Designing a minibinder for a Flavobacteriaceae lipocalin-like domain-containing protein

Target sequence: MKIKSIIMGLLLLSLLACNDNKKNASPSNMEVDQNSETADKLEGTWELTGFYNYKDNVVVDSFEMNPDFRQIKMYTDNKVMWCKHKPADSSEWFGYGSYNFDGERLTEKLDFGSSVMNEVIEAKKEFIFELSLSSNHFEQIELDEEGNRIYSENYKRVE

Starting binder: MTKKERRIKAFEKFDKQQKVLIEEAKNSKNKDIELIKEILELIKKIKSVEKELKNADDDDLDDVFLKYFKLYDRLFRALMQIISDPDPKNL

Every structure and outcome described here is a computational prediction, not a measurement.

1. What happens when the starting binder takes Leu21Asp and Tyr72Asn? It underperforms badly in silico, and no reliable bound arrangement emerges. Neither original residue, in helix 1 and helix 3 respectively, touches the target consistently, so lost contacts cannot explain this. Replacing two large, mostly nonpolar side chains with small polar ones may disturb the binder's own fold.

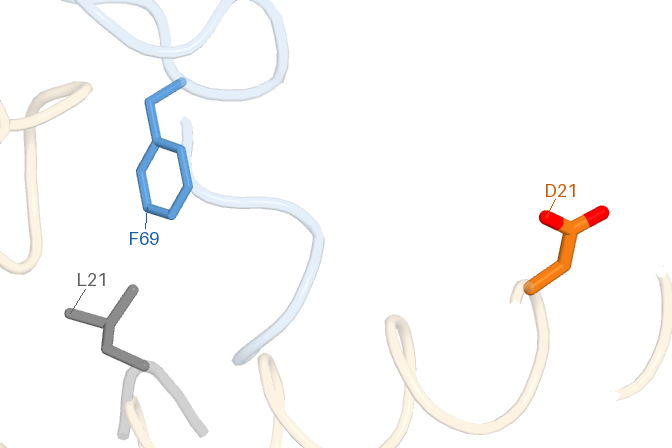
Leu21Asp near target Phe69, with the variant laid onto the earlier pose, the old side chain gray, the new one orange and target residues blue. The close-ups each come from a single predicted structure, whose polar contacts are dashed; the description keeps to bonds found in a majority of the models.

2. How do Ala10Met and Leu66Ala fare? The pair underperforms the starting design in silico. Met10 in helix 1 reaches target Glu119 as well as Val116, but Ala66 in helix 3 loses leucine's hold on target Ala123 and Lys124, and the binder repositions. That lost nonpolar contact may outweigh the gain.

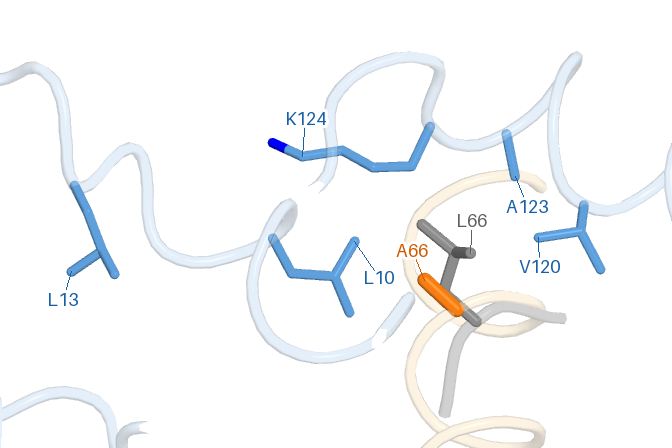
Leu66Ala with target Val120, Ala123 and Lys124.

3. What about Ala10Leu with Gln81Phe? This variant also underperforms the start in silico. Leu10 trades target Val116 for Glu119. In helix 3, Phe81 still lies against target Phe63, but its ring cannot make glutamine's hydrogen bonds to target Asn53 and Asp61, a plausible cost. Binder Arg7 also loses its salt bridge to target Glu122, while binder Lys3 gains one.

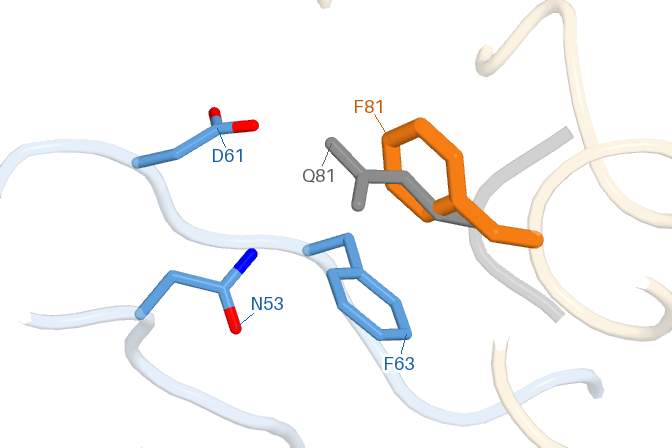
Gln81Phe with target Asn53, Asp61 and Phe63.

4. Where do Lys13Glu and Met80Ile take the design? Together they outperform the start in silico, and both carry forward as the current lead. Glu13 in helix 1 gives up lysine's hydrogen bond to target Ser115 but stays against Val116. In helix 3, Met80 touches only target Phe63, whereas Ile80 also meets Met65 and Phe69. The binder resettles, and its Ser84 gains a hydrogen bond to the backbone of target Glu64. Branched isoleucine seems to suit this hydrophobic patch, though neither edit is tested alone.

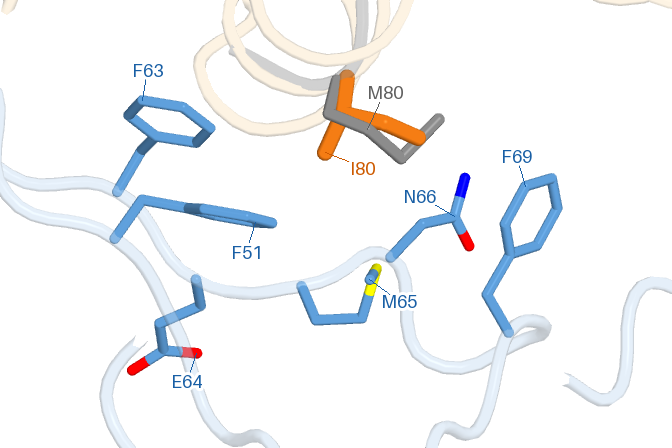
Met80Ile with target Phe63, Glu64, Met65 and Phe69.

5. What follows from Phe14Tyr and Gln81Val? The variant underperforms the current lead by a wide margin in silico. Tyr14 in helix 1 keeps the contacts with target Trp93 and Val116, although it brings a hydroxyl to a nonpolar spot. Val81 cannot hydrogen-bond to target Asn53 or Asp61, and binder Ile80 and Ser84 lose contacts too, suggesting that this end of helix 3 loosens.

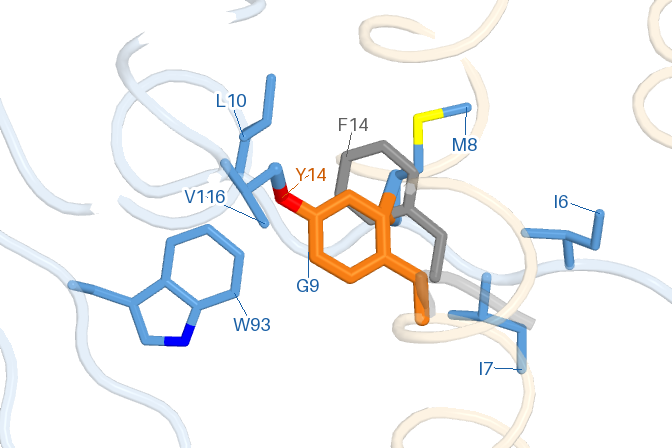
Phe14Tyr with target Trp93 and Val116, the old binder laid onto the new pose.

6. How does the current lead respond to Arg7Lys and Gln81Ile? It underperforms heavily in silico. Lys7 in helix 1 preserves arginine's salt bridges to target Glu119 and Glu122 and adds a hydrogen bond to the Glu119 backbone. Suspicion therefore falls on Ile81, which touches target Phe63 but forfeits both hydrogen bonds. The altered pose also brings binder Asp62 near the like-charged target Glu122.

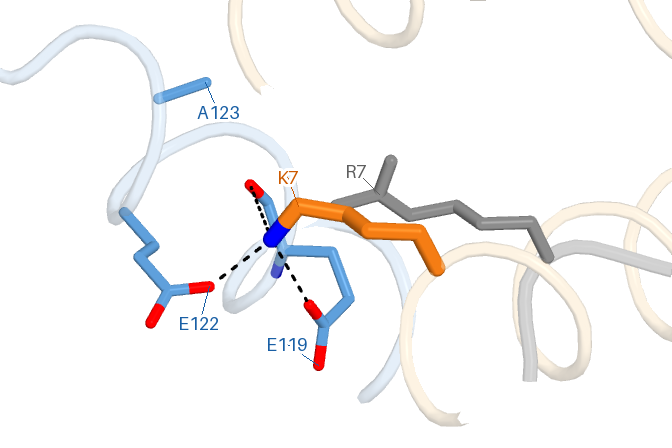
Arg7Lys with target Glu119, Glu122 and Ala123.

7. What do Arg7Tyr and Ile80Met do? In silico, they underperform the current lead. Tyr7 rests against target Glu119 but has no charge with which to pair with it or Glu122. Met80 only grazes target Phe63, where isoleucine engages Phe63, Met65 and Phe69. Either loss could account for the decline.

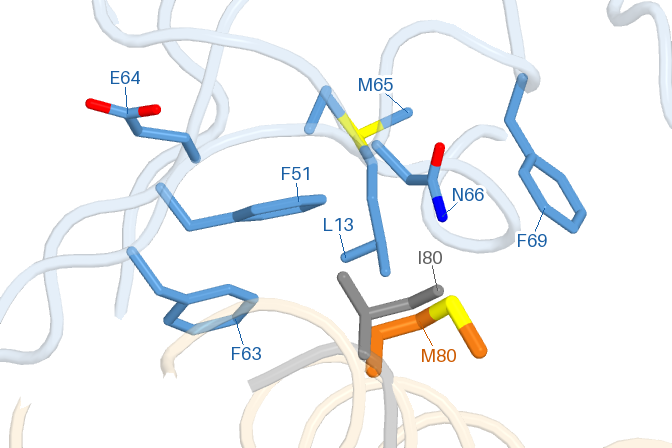
Ile80Met with target Phe63, Met65 and Phe69.

8. And Gln81Met combined with Asp85Glu? The result underperforms by a large margin in silico. Binder position 85 lies in a loop and makes no lasting contact with either side chain. Met81 is close to glutamine in size and still meets target Phe63, but loses the bonds to Asn53 and Asp61. This suggests that the amide matters more than the bulk.

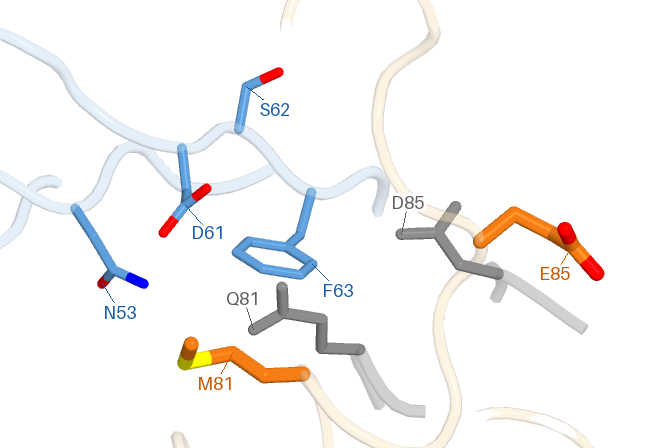
Gln81Met and Asp85Glu with target Asn53, Asp61 and Phe63.

9. How do Arg7Val and Gln81Lys compare with the current lead? They underperform it in silico. Lys81 stays against target Phe63 and forms a salt bridge with Asp61, but leaves Asn53 unpartnered. Short, neutral Val7 loses both of arginine's salt bridges, although binder Lys3 picks up target Glu122. With both sites changed, the merit of lysine at 81 remains uncertain.

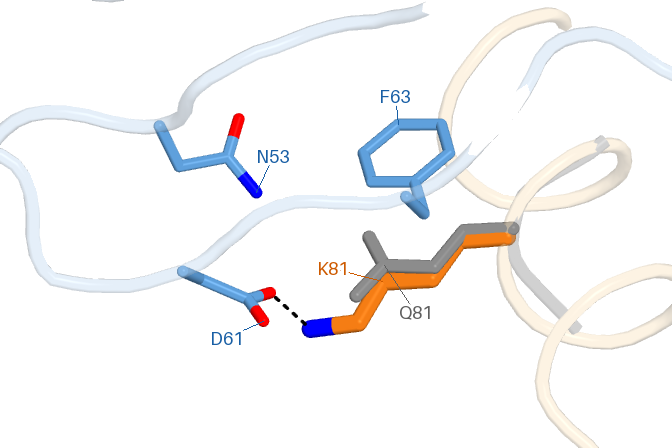
Gln81Lys with target Asn53, Asp61 and Phe63.

10. What comes of Gln17Ile and Asp62Met? This pair underperforms severely in silico. In the current lead, Gln17 of helix 1 hydrogen-bonds to target Lys86 and Trp93 and touches Asp89 and Ser91. Ile17 merely brushes Trp93, and binder Val20 loses target Ala88 and Asp89. Met62 in helix 3 keeps aspartate's contact with target Ala123, so the missing polar network at 17 is the likelier cause.

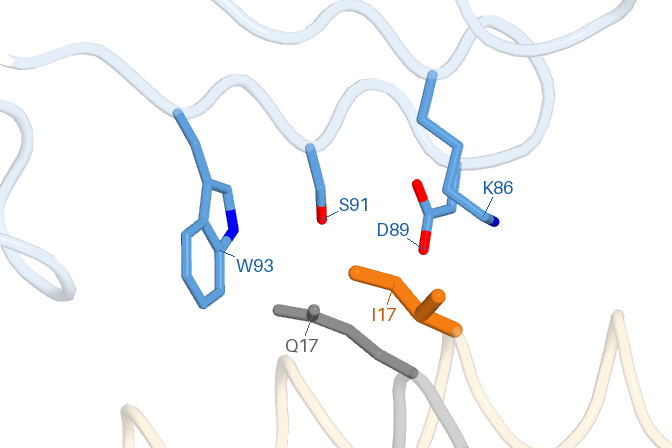
Gln17Ile with target Lys86, Asp89, Ser91 and Trp93.

11. What is the effect of Ala10Ser and Arg77Ala? The design underperforms sharply in silico. Ser10, like alanine in the current lead, only skims target Val116 and Glu119. Arg77 in helix 3 lays its long side chain against target Phe51 and Tyr151, which Ala77 cannot reach, and binder Phe76 also loses target Phe69. Uncovering these aromatic rings probably does most of the harm.

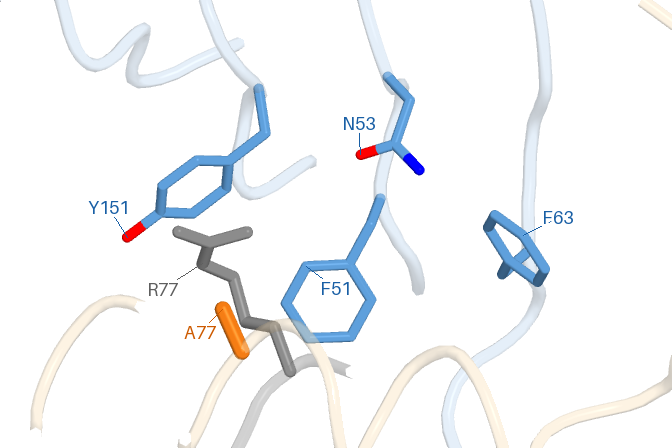
Arg77Ala with target Phe51, Phe63 and Tyr151.

12. How does a design with Phe65Tyr and Ile80Val perform? It underperforms the current lead in silico. Tyr65 in helix 3 retains phenylalanine's contacts with target Glu119 and Val120. Val80, one carbon shorter than isoleucine, keeps target Phe63 but loses Met65 and Phe69. Branching alone appears insufficient here without isoleucine's reach.

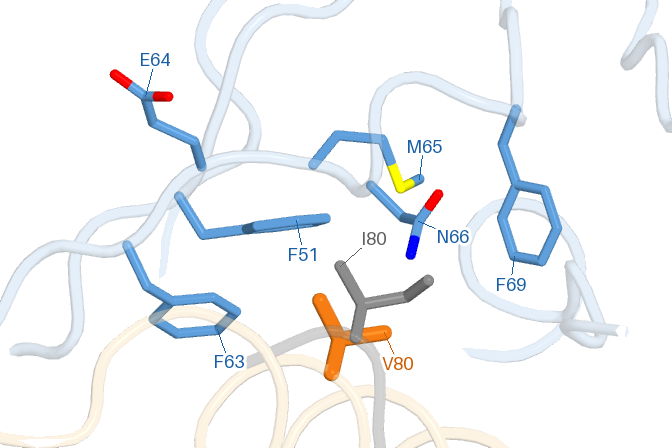
Ile80Val with target Phe63, Met65 and Phe69.

13. What happens with Gln17Glu and Asp62Arg? In silico, the variant underperforms. Glu17 forms a salt bridge with target Lys86 and touches target Phe69, while Arg62 adds a hydrogen bond to the backbone of target Ala123. However, position 17 lets go of target Asp89, Ser91 and Trp93, and binder Val20 leaves the same loop. Glutamine's amide can both donate and accept hydrogen bonds, which may suit this site better than a charge.

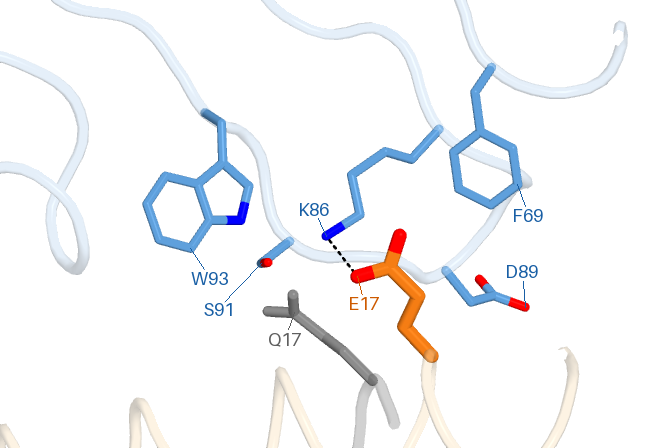
Gln17Glu with target Phe69, Lys86, Asp89, Ser91 and Trp93.

14. Where does Arg7Asn with Leu66Met stand? It underperforms the current lead in silico. Met66 keeps leucine's contacts with target Ala123 and Lys124 and adds target Leu16. Asn7, however, hardly reaches target Glu119 and makes neither salt bridge, while binder Gln17 loses its bond to target Trp93. Removing the positive charge at 7 again looks costly.

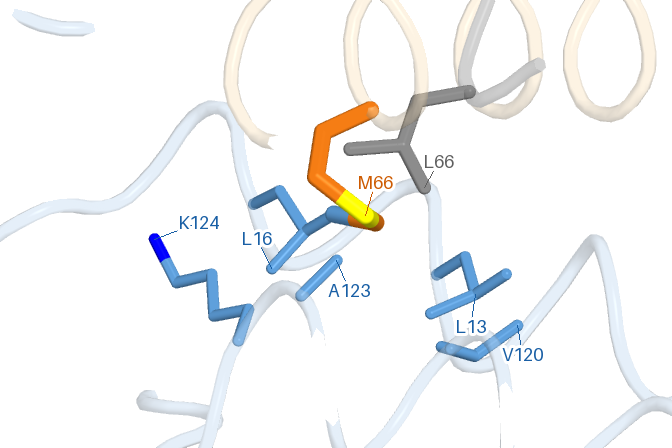
Leu66Met with target Leu16, Ala123 and Lys124.

15. What do Glu13Met and Gln81Phe bring? They underperform markedly in silico. Met13 touches target Val116 just as glutamate does, while Phe81 again sacrifices the bonds to target Asn53 and Asp61. Binder Gln17, Leu21 and Ile80 each lose a contact as the binder moves. The edit at 81 is the stronger suspect, given the earlier trials there.

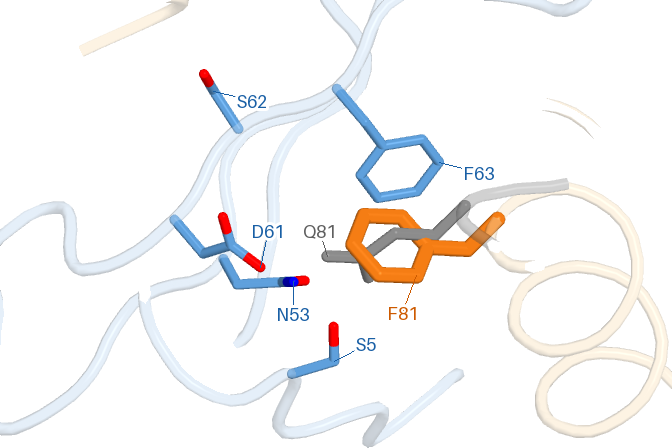
Gln81Phe with target Asn53, Asp61 and Phe63.

16. How do Glu24Gln and Asp62Glu turn out? The pair underperforms in silico. Position 24 in helix 1 stays in faint contact with target Asn66, and position 62 stays against target Ala123. The binder moves and its Val20 loses target Ala88, but the edited residues' own contacts do not explain the outcome.

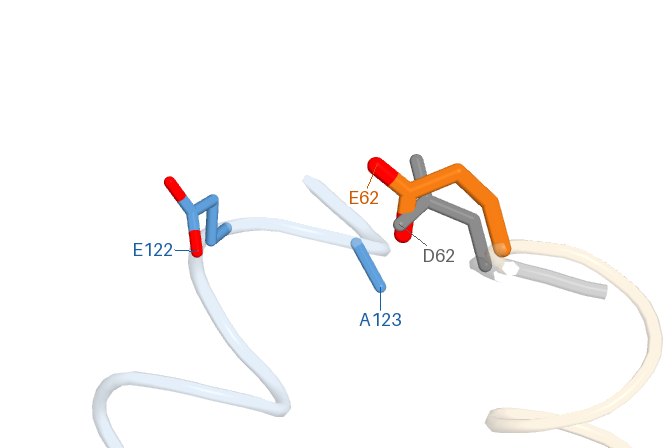
Asp62Glu with target Glu122 and Ala123.

17. What results from Phe14Met and Glu24Met? This variant outperforms the current lead in silico, and both edits are kept. Met14 maintains phenylalanine's contacts with target Trp93 and Val116. Met24 swaps a faint contact with target Asn66 for faint ones with target Phe69 and Ala88. Elsewhere, binder Tyr72 now meets target Trp93, and binder Ala10 sits more firmly against target Glu119. Flexible methionine at 14 may let its neighbours settle closer, and the edit at 24 removes a charge from near an acidic target loop, but their contributions cannot be separated.

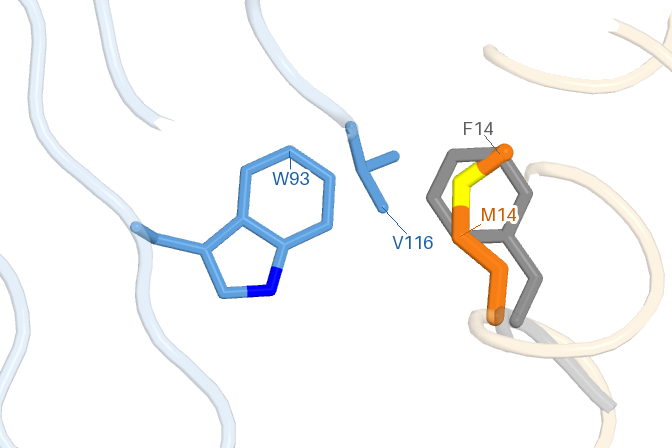
Phe14Met with target Trp93 and Val116.

The best design overall is that of trial 17, carrying Lys13Glu, Phe14Met, Glu24Met and Met80Ile. It far outperforms the starting binder in silico, and its interface is predicted with confidence.

Final sequence: MTKKERRIKAFEEMDKQQKVLIEMAKNSKNKDIELIKEILELIKKIKSVEKELKNADDDDLDDVFLKYFKLYDRLFRALIQIISDPDPKNL

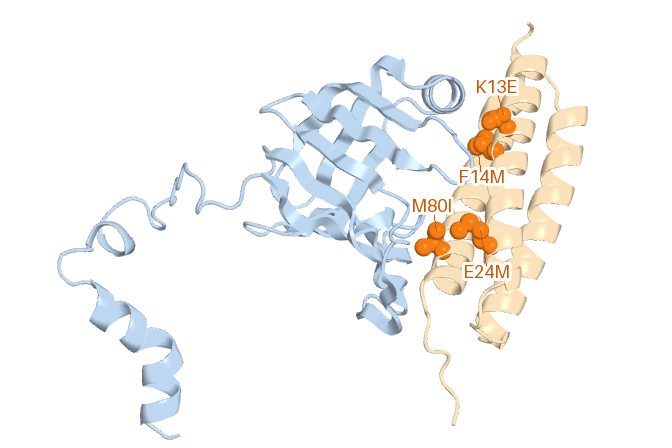
The final complex, with the target pale blue, the binder pale orange and side chains that differ from the start as orange spheres.

The predictions favor a binder whose helices 1 and 3 cover the target's nonpolar patches and supply polar partners around them. At binder position 80, isoleucine is favored over methionine or valine for the patch around target Phe63 and Met65. Binder Met14, Phe65, Phe69 and Tyr72 cover target Trp93, Val116 and Val120, while a sizeable nonpolar residue at 66 meets target Ala123 and Lys124. Position 77 appears to need a long side chain, such as arginine, against target Phe51 and Tyr151.

Among polar contacts, the predictions favor glutamine at 81 for target Asn53 and Asp61, glutamine at 17 for target Trp93 and the neighbouring loop, and positive charges at 6 and 7 for target Glu119 and Glu122. They disfavor making either glutamine hydrophobic, neutralizing 7, shortening 66, 77 or 80, and placing small polar residues at both 21 and 72. Because every trial pairs two edits, these preferences are inferences, best supported where several trials agree, as at binder positions 7, 80 and 81.